# Changing a minibinder against a tetratricopeptide repeat protein

The target was a tetratricopeptide repeat family protein from Carnobacterium maltaromaticum.

Target sequence: MNSNYNSAIFNQVKLLCATYKHKEAHDLLVKEIDVKKLEKSYEIKKYHYYLGLTELIANKNFTEAHYYFNLVLSDKSESHIELIDVLATKGVGIAYVLNFDLNKALTYYEKALSQLEELIENLGEIKDSVDITSVYFNSAKFYS

Starting binder: SLKLSIELALRAVRIIASSPSAYEEVIRLASEGVSSLDELIEVIVRVLRKYGASEEIVEVVRSTPRE

In silico complex, binder last:
Amino acid sequence: MNSNYNSAIFNQVKLLCATYKHKEAHDLLVKEIDVKKLEKSYEIKKYHYYLGLTELIANKNFTEAHYYFNLVLSDKSESHIELIDVLATKGVGIAYVLNFDLNKALTYYEKALSQLEELIENLGEIKDSVDITSVYFNSAKFYS
Amino acid sequence: SLKLSIELALRAVRIIASSPSAYEEVIRLASEGVSSLDELIEVIVRVLRKYGASEEIVEVVRSTPRE
């Protein structure tokens, strides 16, 4: 049951990031997930997203983070924008802020917002009580 | 919300990018010995407040590493 194990590891990585333990999250991710054995597109995208996030935050590896986020964005397995694509685009924006390229950061934040609007329209109406933070959590959980 | 957080992050970047003095202050303070991401974020927050950012914008910037 590699899928259940991988889901548990991704959930652990998410929790470590949420509690500011990005170095531990990175070490867990690279130790426990063999990307070559991932079969599902959403697992491959999730792996690259968290690798980008943890490299960016824990290691300040802006070039590596940008590369991993672009591996998410270049994956066209799905014909529609997914939440992980929005997160990766935002991740590129954050990487540009931290590398002091504010013009490119603006471009990527605007792109992330456009992508999110497209995603929301594609999902149909979500009740007015929808917490976008909760959609963010639930979509990360959904794609875990 | 993710939409609101992206909109507020965009405003934060605009505040700094549209003011040469804000941009240079962030660069100067960051280069003076910031040793962690948390310190860099607090530099950005300090400059944002100086240049009139709302507390909503500040909170989004502070929460960015958590997500």

Every structure and binding effect here was computed, not measured.

## Binder helix 1 and its partners

The first mutant was L2V, in binder helix 1, where the leucine lay against target L87, L116 and I132. It was expected to be a weaker binder, so the starting design remained the parent sequence. The model could not place it reliably, perhaps because the shorter valine fell short of that hydrophobic patch.

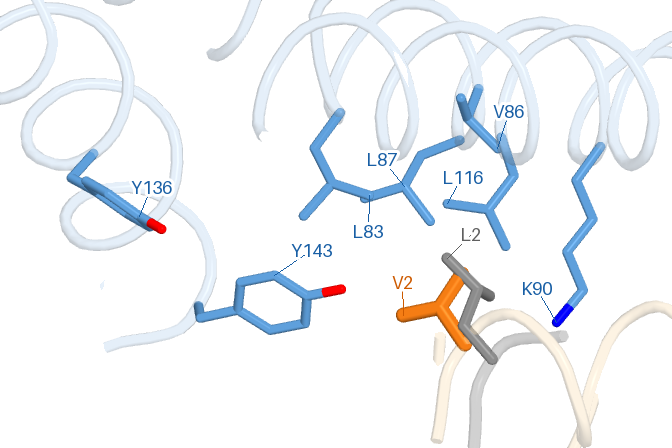
L2V near target L87 and L116, with the old side chain gray, the new one orange and target residues blue. Dashes in these pictures mark polar contacts in a single prediction; the text counts only contacts that most of the models share.

Next came K3R, Y23K, S63D and P65L. Binder K3 touched target L116 and formed a salt bridge with E117, while binder Y23 met L102 and hydrogen-bonded to the F100 backbone. Binder S63 had no steady partner, and P65 touched target I57 and bonded through its backbone to H22. This mutant was predicted to bind better and became the parent sequence. R3 kept the lysine's contacts, K23 kept only L102, D63 stayed free, and L65 lay against target Y20 and I57. The leucine's larger nonpolar surface may have helped, though no change was tested alone.

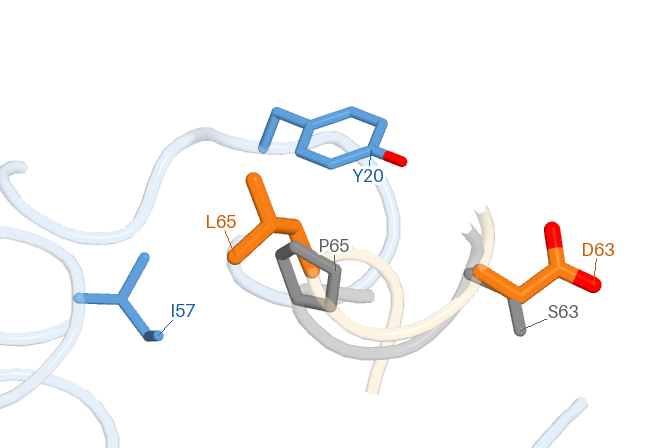
P65L and S63D with target Y20 and I57.

I6W changed a helix 1 residue that rested against target A112 and L113. The calculation strongly disfavored it and gave no dependable complex. Tryptophan was probably too bulky to fit between the helices.

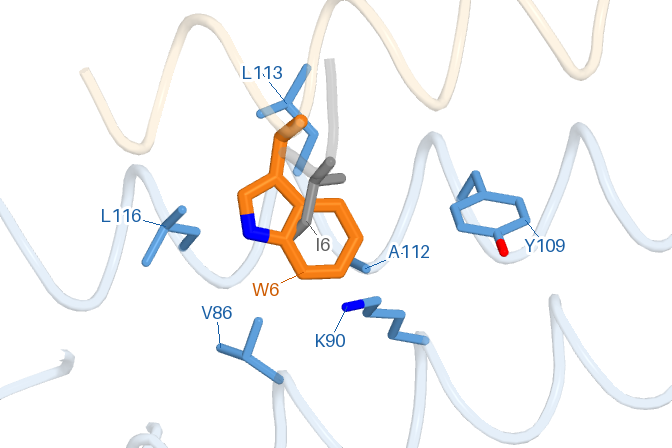
I6W laid onto the earlier pose, near target Y109, A112 and L113.

Another mutant combined L2P, E7L, L37Y and L40D. Binder L2 touched target L116, E7 touched L113, L37 met I57 and L98, and L40 grazed L98 and F100. The set was expected to hurt badly, and its binding mode was uncertain. Proline can disrupt a helix, and aspartate suits nonpolar neighbors poorly, so there were several suspects.

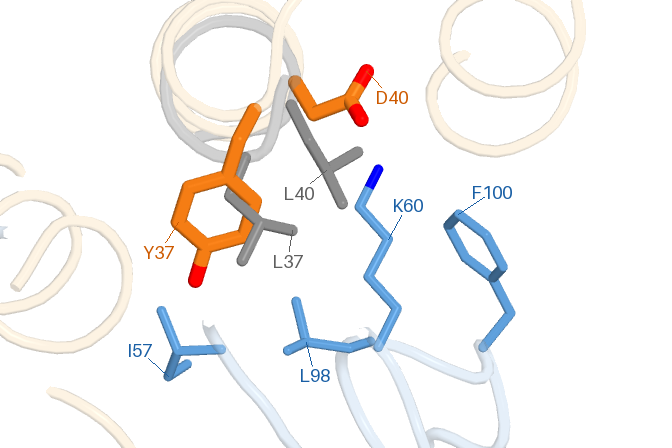
L37Y and L40D laid onto the earlier pose, with target I57, K60, L98 and F100.

## Around target L98 and F100

L40K altered the helix 3 leucine that only brushed target L98 and F100. It was predicted to stabilize the complex greatly and was carried forward. The lysine lay along both residues and hydrogen-bonded to the L98 backbone. Elsewhere, binder K23 traded target L102 for a hydrogen bond to N103, and binder A30 touched F100. Lysine probably suited this spot because its hydrocarbon stem can cover nonpolar groups while its amine reaches a backbone carbonyl.

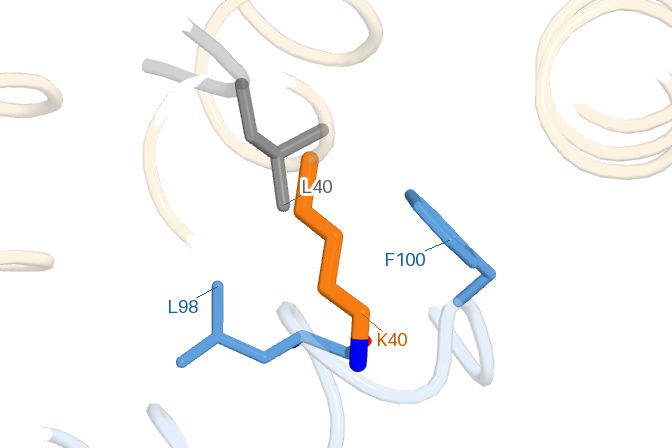
L40K beside target L98 and F100.

In helix 2, A30V changed an alanine in contact with target F100. The mutant was predicted to bind worse. Valine still touched F100, but the hydrogen bonds from binder K23 and K40 disappeared, suggesting that the extra bulk nudged the binder out of position.

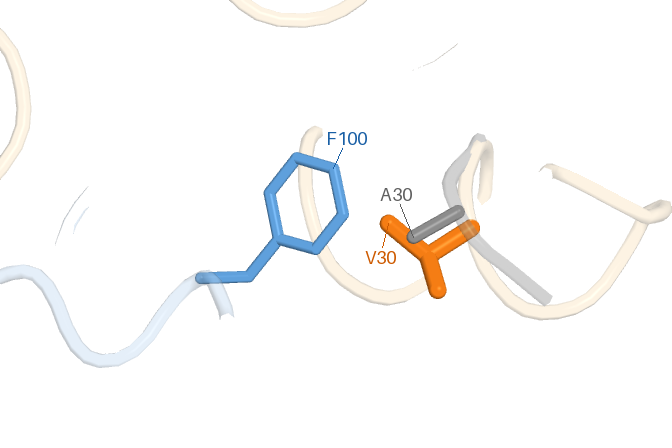
A30V next to target F100.

## Along the helical contact face

L2R, I16M, L37A and T64P were made together. Binder L2 contacted target L87 and L116, I16 contacted L102, L37 met I57 and L98, and T64 touched I94. The result was expected to be a much weaker binder, and no trustworthy placement emerged. A charge in the leucine patch, a shortened side chain at 37 or a proline in helix 4 could each have contributed.

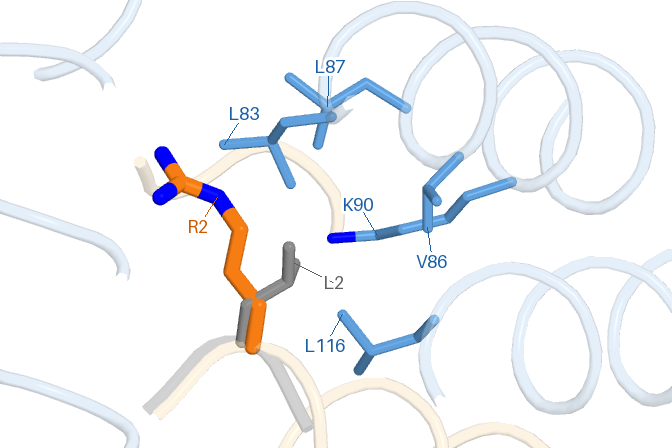
L2R with target V86, L87, K90 and L116.

The next mutant carried L10M, L37F, I44E and E67L. Binder L10 lay against target Y109 and E110, L37 against I57 and L98, and I44 against V97 and F100, while E67 formed a salt bridge with K90. These changes were predicted to destabilize the complex severely. M10 added target L106 and L113, and F37 kept its partners, but E44 only skimmed V97 and L67 touched K90 without a charge to pair with it. A carboxylate in place of a hydrophobic contact at 44 was one plausible cost.

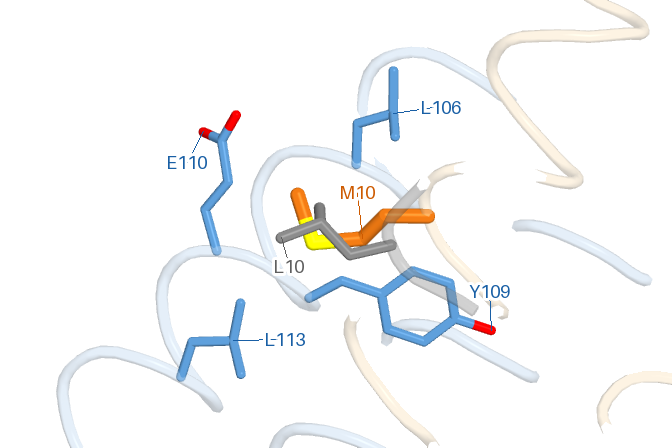
L10M among target L106, Y109, E110 and L113.

A17Y changed a helix 1 alanine that sat against target L102 and L106. It was heavily disfavored by the calculation. Tyrosine kept both contacts and hydrogen-bonded to target N103, but binder K23 lost its own bond to N103, and binder K40 lost its bond to L98. The ring apparently made new contacts at the expense of a better overall fit.

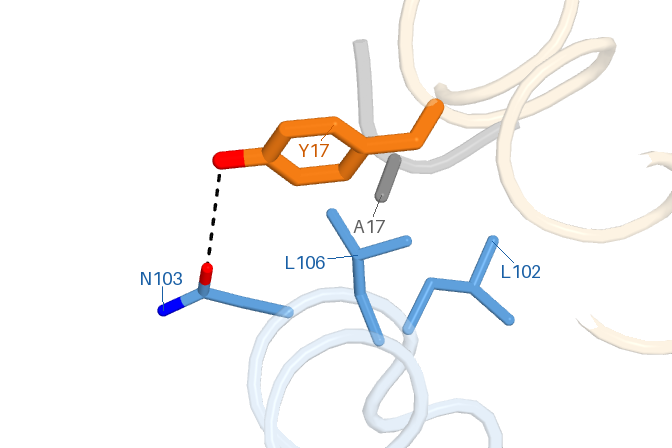
A17Y with target L102, N103 and L106.

R14N, V34Y, S35Y and T64V followed. Binder R14 touched target L106 and paired with E110, the loop residues V34 and S35 grazed F100 and K60 respectively, and T64 met I94. This mutant was predicted to bind far worse. N14 kept L106 without the salt bridge, neither tyrosine found a steady partner, and V64 still met I94. The lost charge pair may have mattered, as may the loss of the bond between binder K23 and target N103.

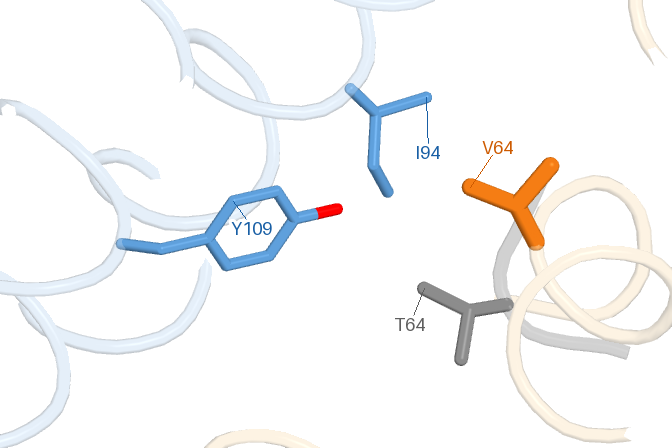
T64V near target I94 and Y109.

## Binder position 6 and the C-terminus

I6L came with S35T, L37I and E67N. Binder I6 touched target K90 and L113, S35 brushed K60, L37 met I57 and L98, and E67 paired with K90. The combination was expected to be a stronger binder and became the parent sequence. L6 now also reached target Y109, A112 and L116. T35 still brushed K60, and I37 met I57 and K60. N67 hydrogen-bonded to target H22 and the C17 backbone, and through its own backbone to Y49 and K90. Binder D63 also gained a bond to target Y20. Leucine's fuller fit and the terminal hydrogen bonds were both plausible causes, but neither was isolated.

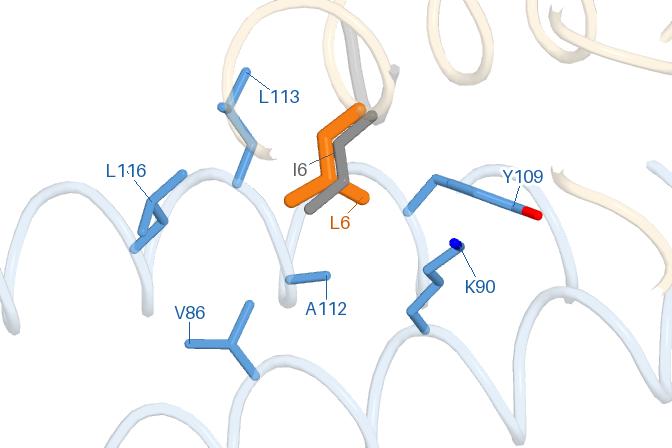
I6L among target K90, Y109, A112, L113 and L116.

Then came R3D, K23E, I44H and N67D. Binder R3 touched target L116 and paired with E117, K23 bonded to N103, I44 met V97 and F100, and N67 held the terminal hydrogen bonds. The calculation disfavored this mutant by a wide margin. E23 still bonded to N103 and H44 added L102, but D3 lost the salt bridge and D67 merely grazed C17. Aspartate at 3 may have repelled E117, and at 67 it lacked the amide that can donate a bond to a backbone carbonyl.

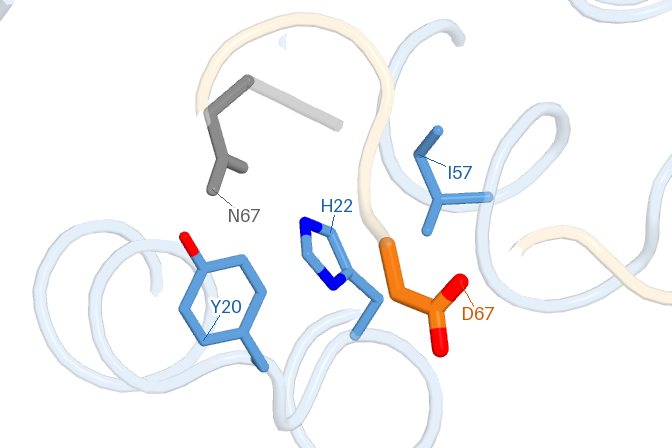
N67D near target Y20, H22 and I57, with the old binder laid onto the new pose.

The following mutant combined L6I, T35D, K40L and L65V. Binder L6 sat among target K90, Y109, A112, L113 and L116, and T35 brushed K60. Binder K40 covered L98 and F100 and bonded to the L98 backbone, while L65 touched V97. It was predicted to destabilize the complex markedly. D35 gained a backbone bond to target K60, but I6 kept only A112 and L113, L40 lost the hydrogen bond, and V65 just skimmed I57. Undoing L40K, which had been favored alone, probably explained part of the loss.

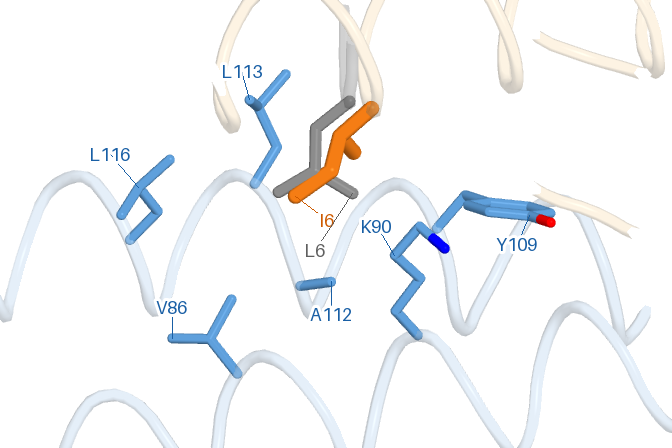
L6I with target K90, Y109, A112, L113 and L116.

## Binder helix 3 and the flanking helices

A9L, R14K, I37V and V43T were tested as a set. Binder A9 touched target Y109, R14 met L106 and paired with E110, I37 met I57 and K60, and V43 touched F100. The changes were expected to hurt considerably. L9 still touched Y109, but binder L6 and L10 no longer did, hinting at crowding. K14 missed the salt bridge despite its charge, V37 traded K60 for L98, and T43 lost F100.

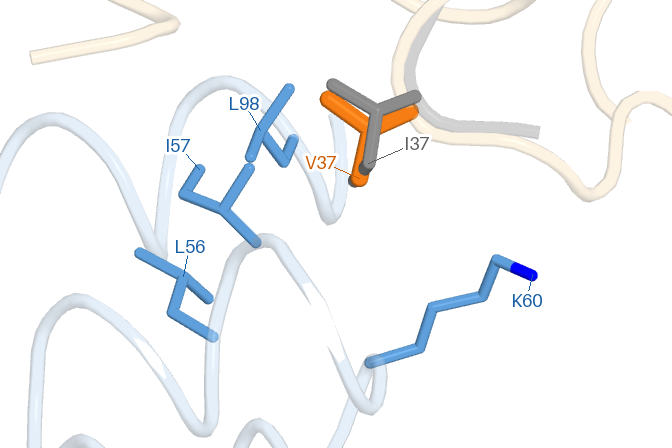
I37V with target L56, I57, K60 and L98.

Another set comprised A30E, I37A, V43Y and R66P. Binder A30 and V43 touched target F100, I37 met I57 and K60, and R66 lay against Y20 with a backbone bond to H22. Binding was predicted to be much worse. E30 still touched F100, Y43 had no steady partner, and A37 made only glancing contacts. P66 met target A18 and Y20 but lost the H22 bond, possibly because proline has no backbone NH. The blame could not be assigned to one change.

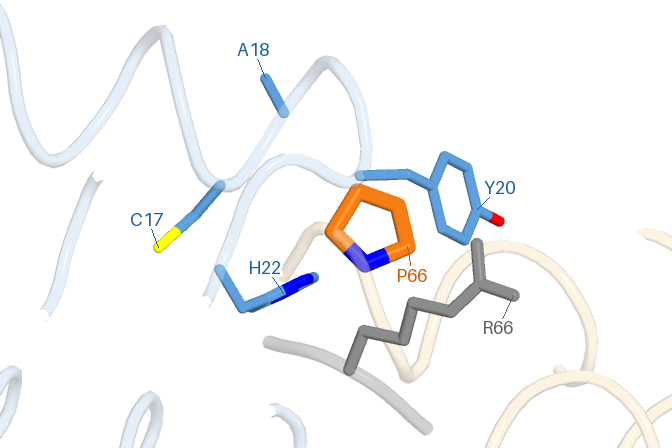
R66P near target A18, Y20 and H22, with the old binder laid onto the new pose.

L6V, K40D, D63E and T64A made up the next mutant. Binder L6 filled the site around target Y109 and L113, K40 bonded to L98, D63 bonded to Y20, and T64 grazed K90, I94 and Y109. It was expected to be a far weaker binder, and the model settled on no reliable arrangement. Valine may have underfilled the site, while aspartate could supply neither lysine's reach nor its amine.

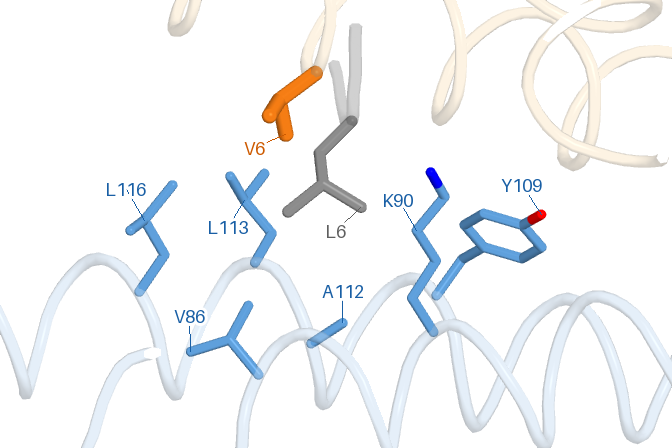
L6V laid onto the earlier pose, with target K90, Y109, A112, L113 and L116.

L6F was combined with L10A, K23A and I27V. Binder L6 occupied that same site, L10 touched target Y109 and E110, K23 bonded to N103, and I27 brushed F100. The calculation strongly disfavored this mutant. F6 gained target V86 but lost Y109, A10 only skimmed L106 and Y109, and A23 and V27 had no steady partners. The shortened side chains may have cost more than the ring could repay.

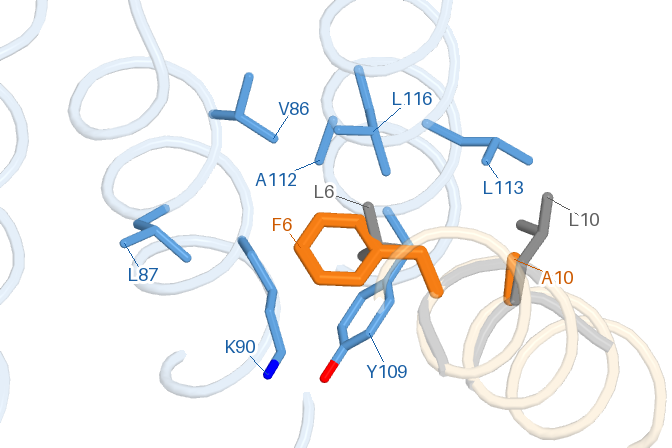
L6F and L10A with target V86, Y109, A112 and L113.

## The whole interface

The best design carried K3R, I6L, Y23K, S35T, L37I, L40K, S63D, P65L and E67N. It was predicted to bind far better than the starting design, with a confidently modelled interface.

Best sequence: SLRLSLELALRAVRIIASSPSAKEEVIRLASEGVTSIDEKIEVIVRVLRKYGASEEIVEVVRDTLRN

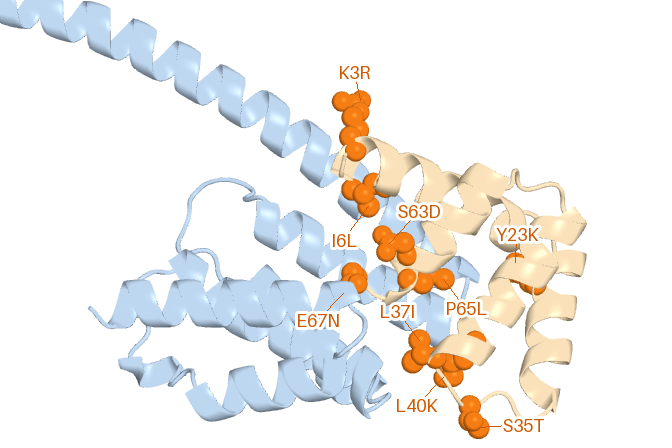
The final complex, with the target pale blue, the binder pale orange and side chains that differ from the start as orange spheres.

The predictions favored a closely fitted nonpolar face on binder helix 1, with leucine at 2 against target L87 and L116, leucine at 6 among Y109, A112, L113 and L116, and alanine at 17 against L102 and L106. Around target F100, they favored alanine at binder position 30 and, most clearly, lysine at 40, which also bonded to the L98 backbone. Single changes that shortened position 2, put tryptophan at 6 or enlarged 17 or 30 were all disfavored.

Other preferences, including leucine over isoleucine at 6, rested on grouped changes and were less certain. The calculation favored designs with arginines at binder positions 3 and 14 facing target E117 and E110, aliphatic side chains at 10, 37, 43, 44 and 65, and asparagine at 67 near target C17 and H22. It leaned against acidic residues at 3, 40 and 44 and against new prolines in the helices.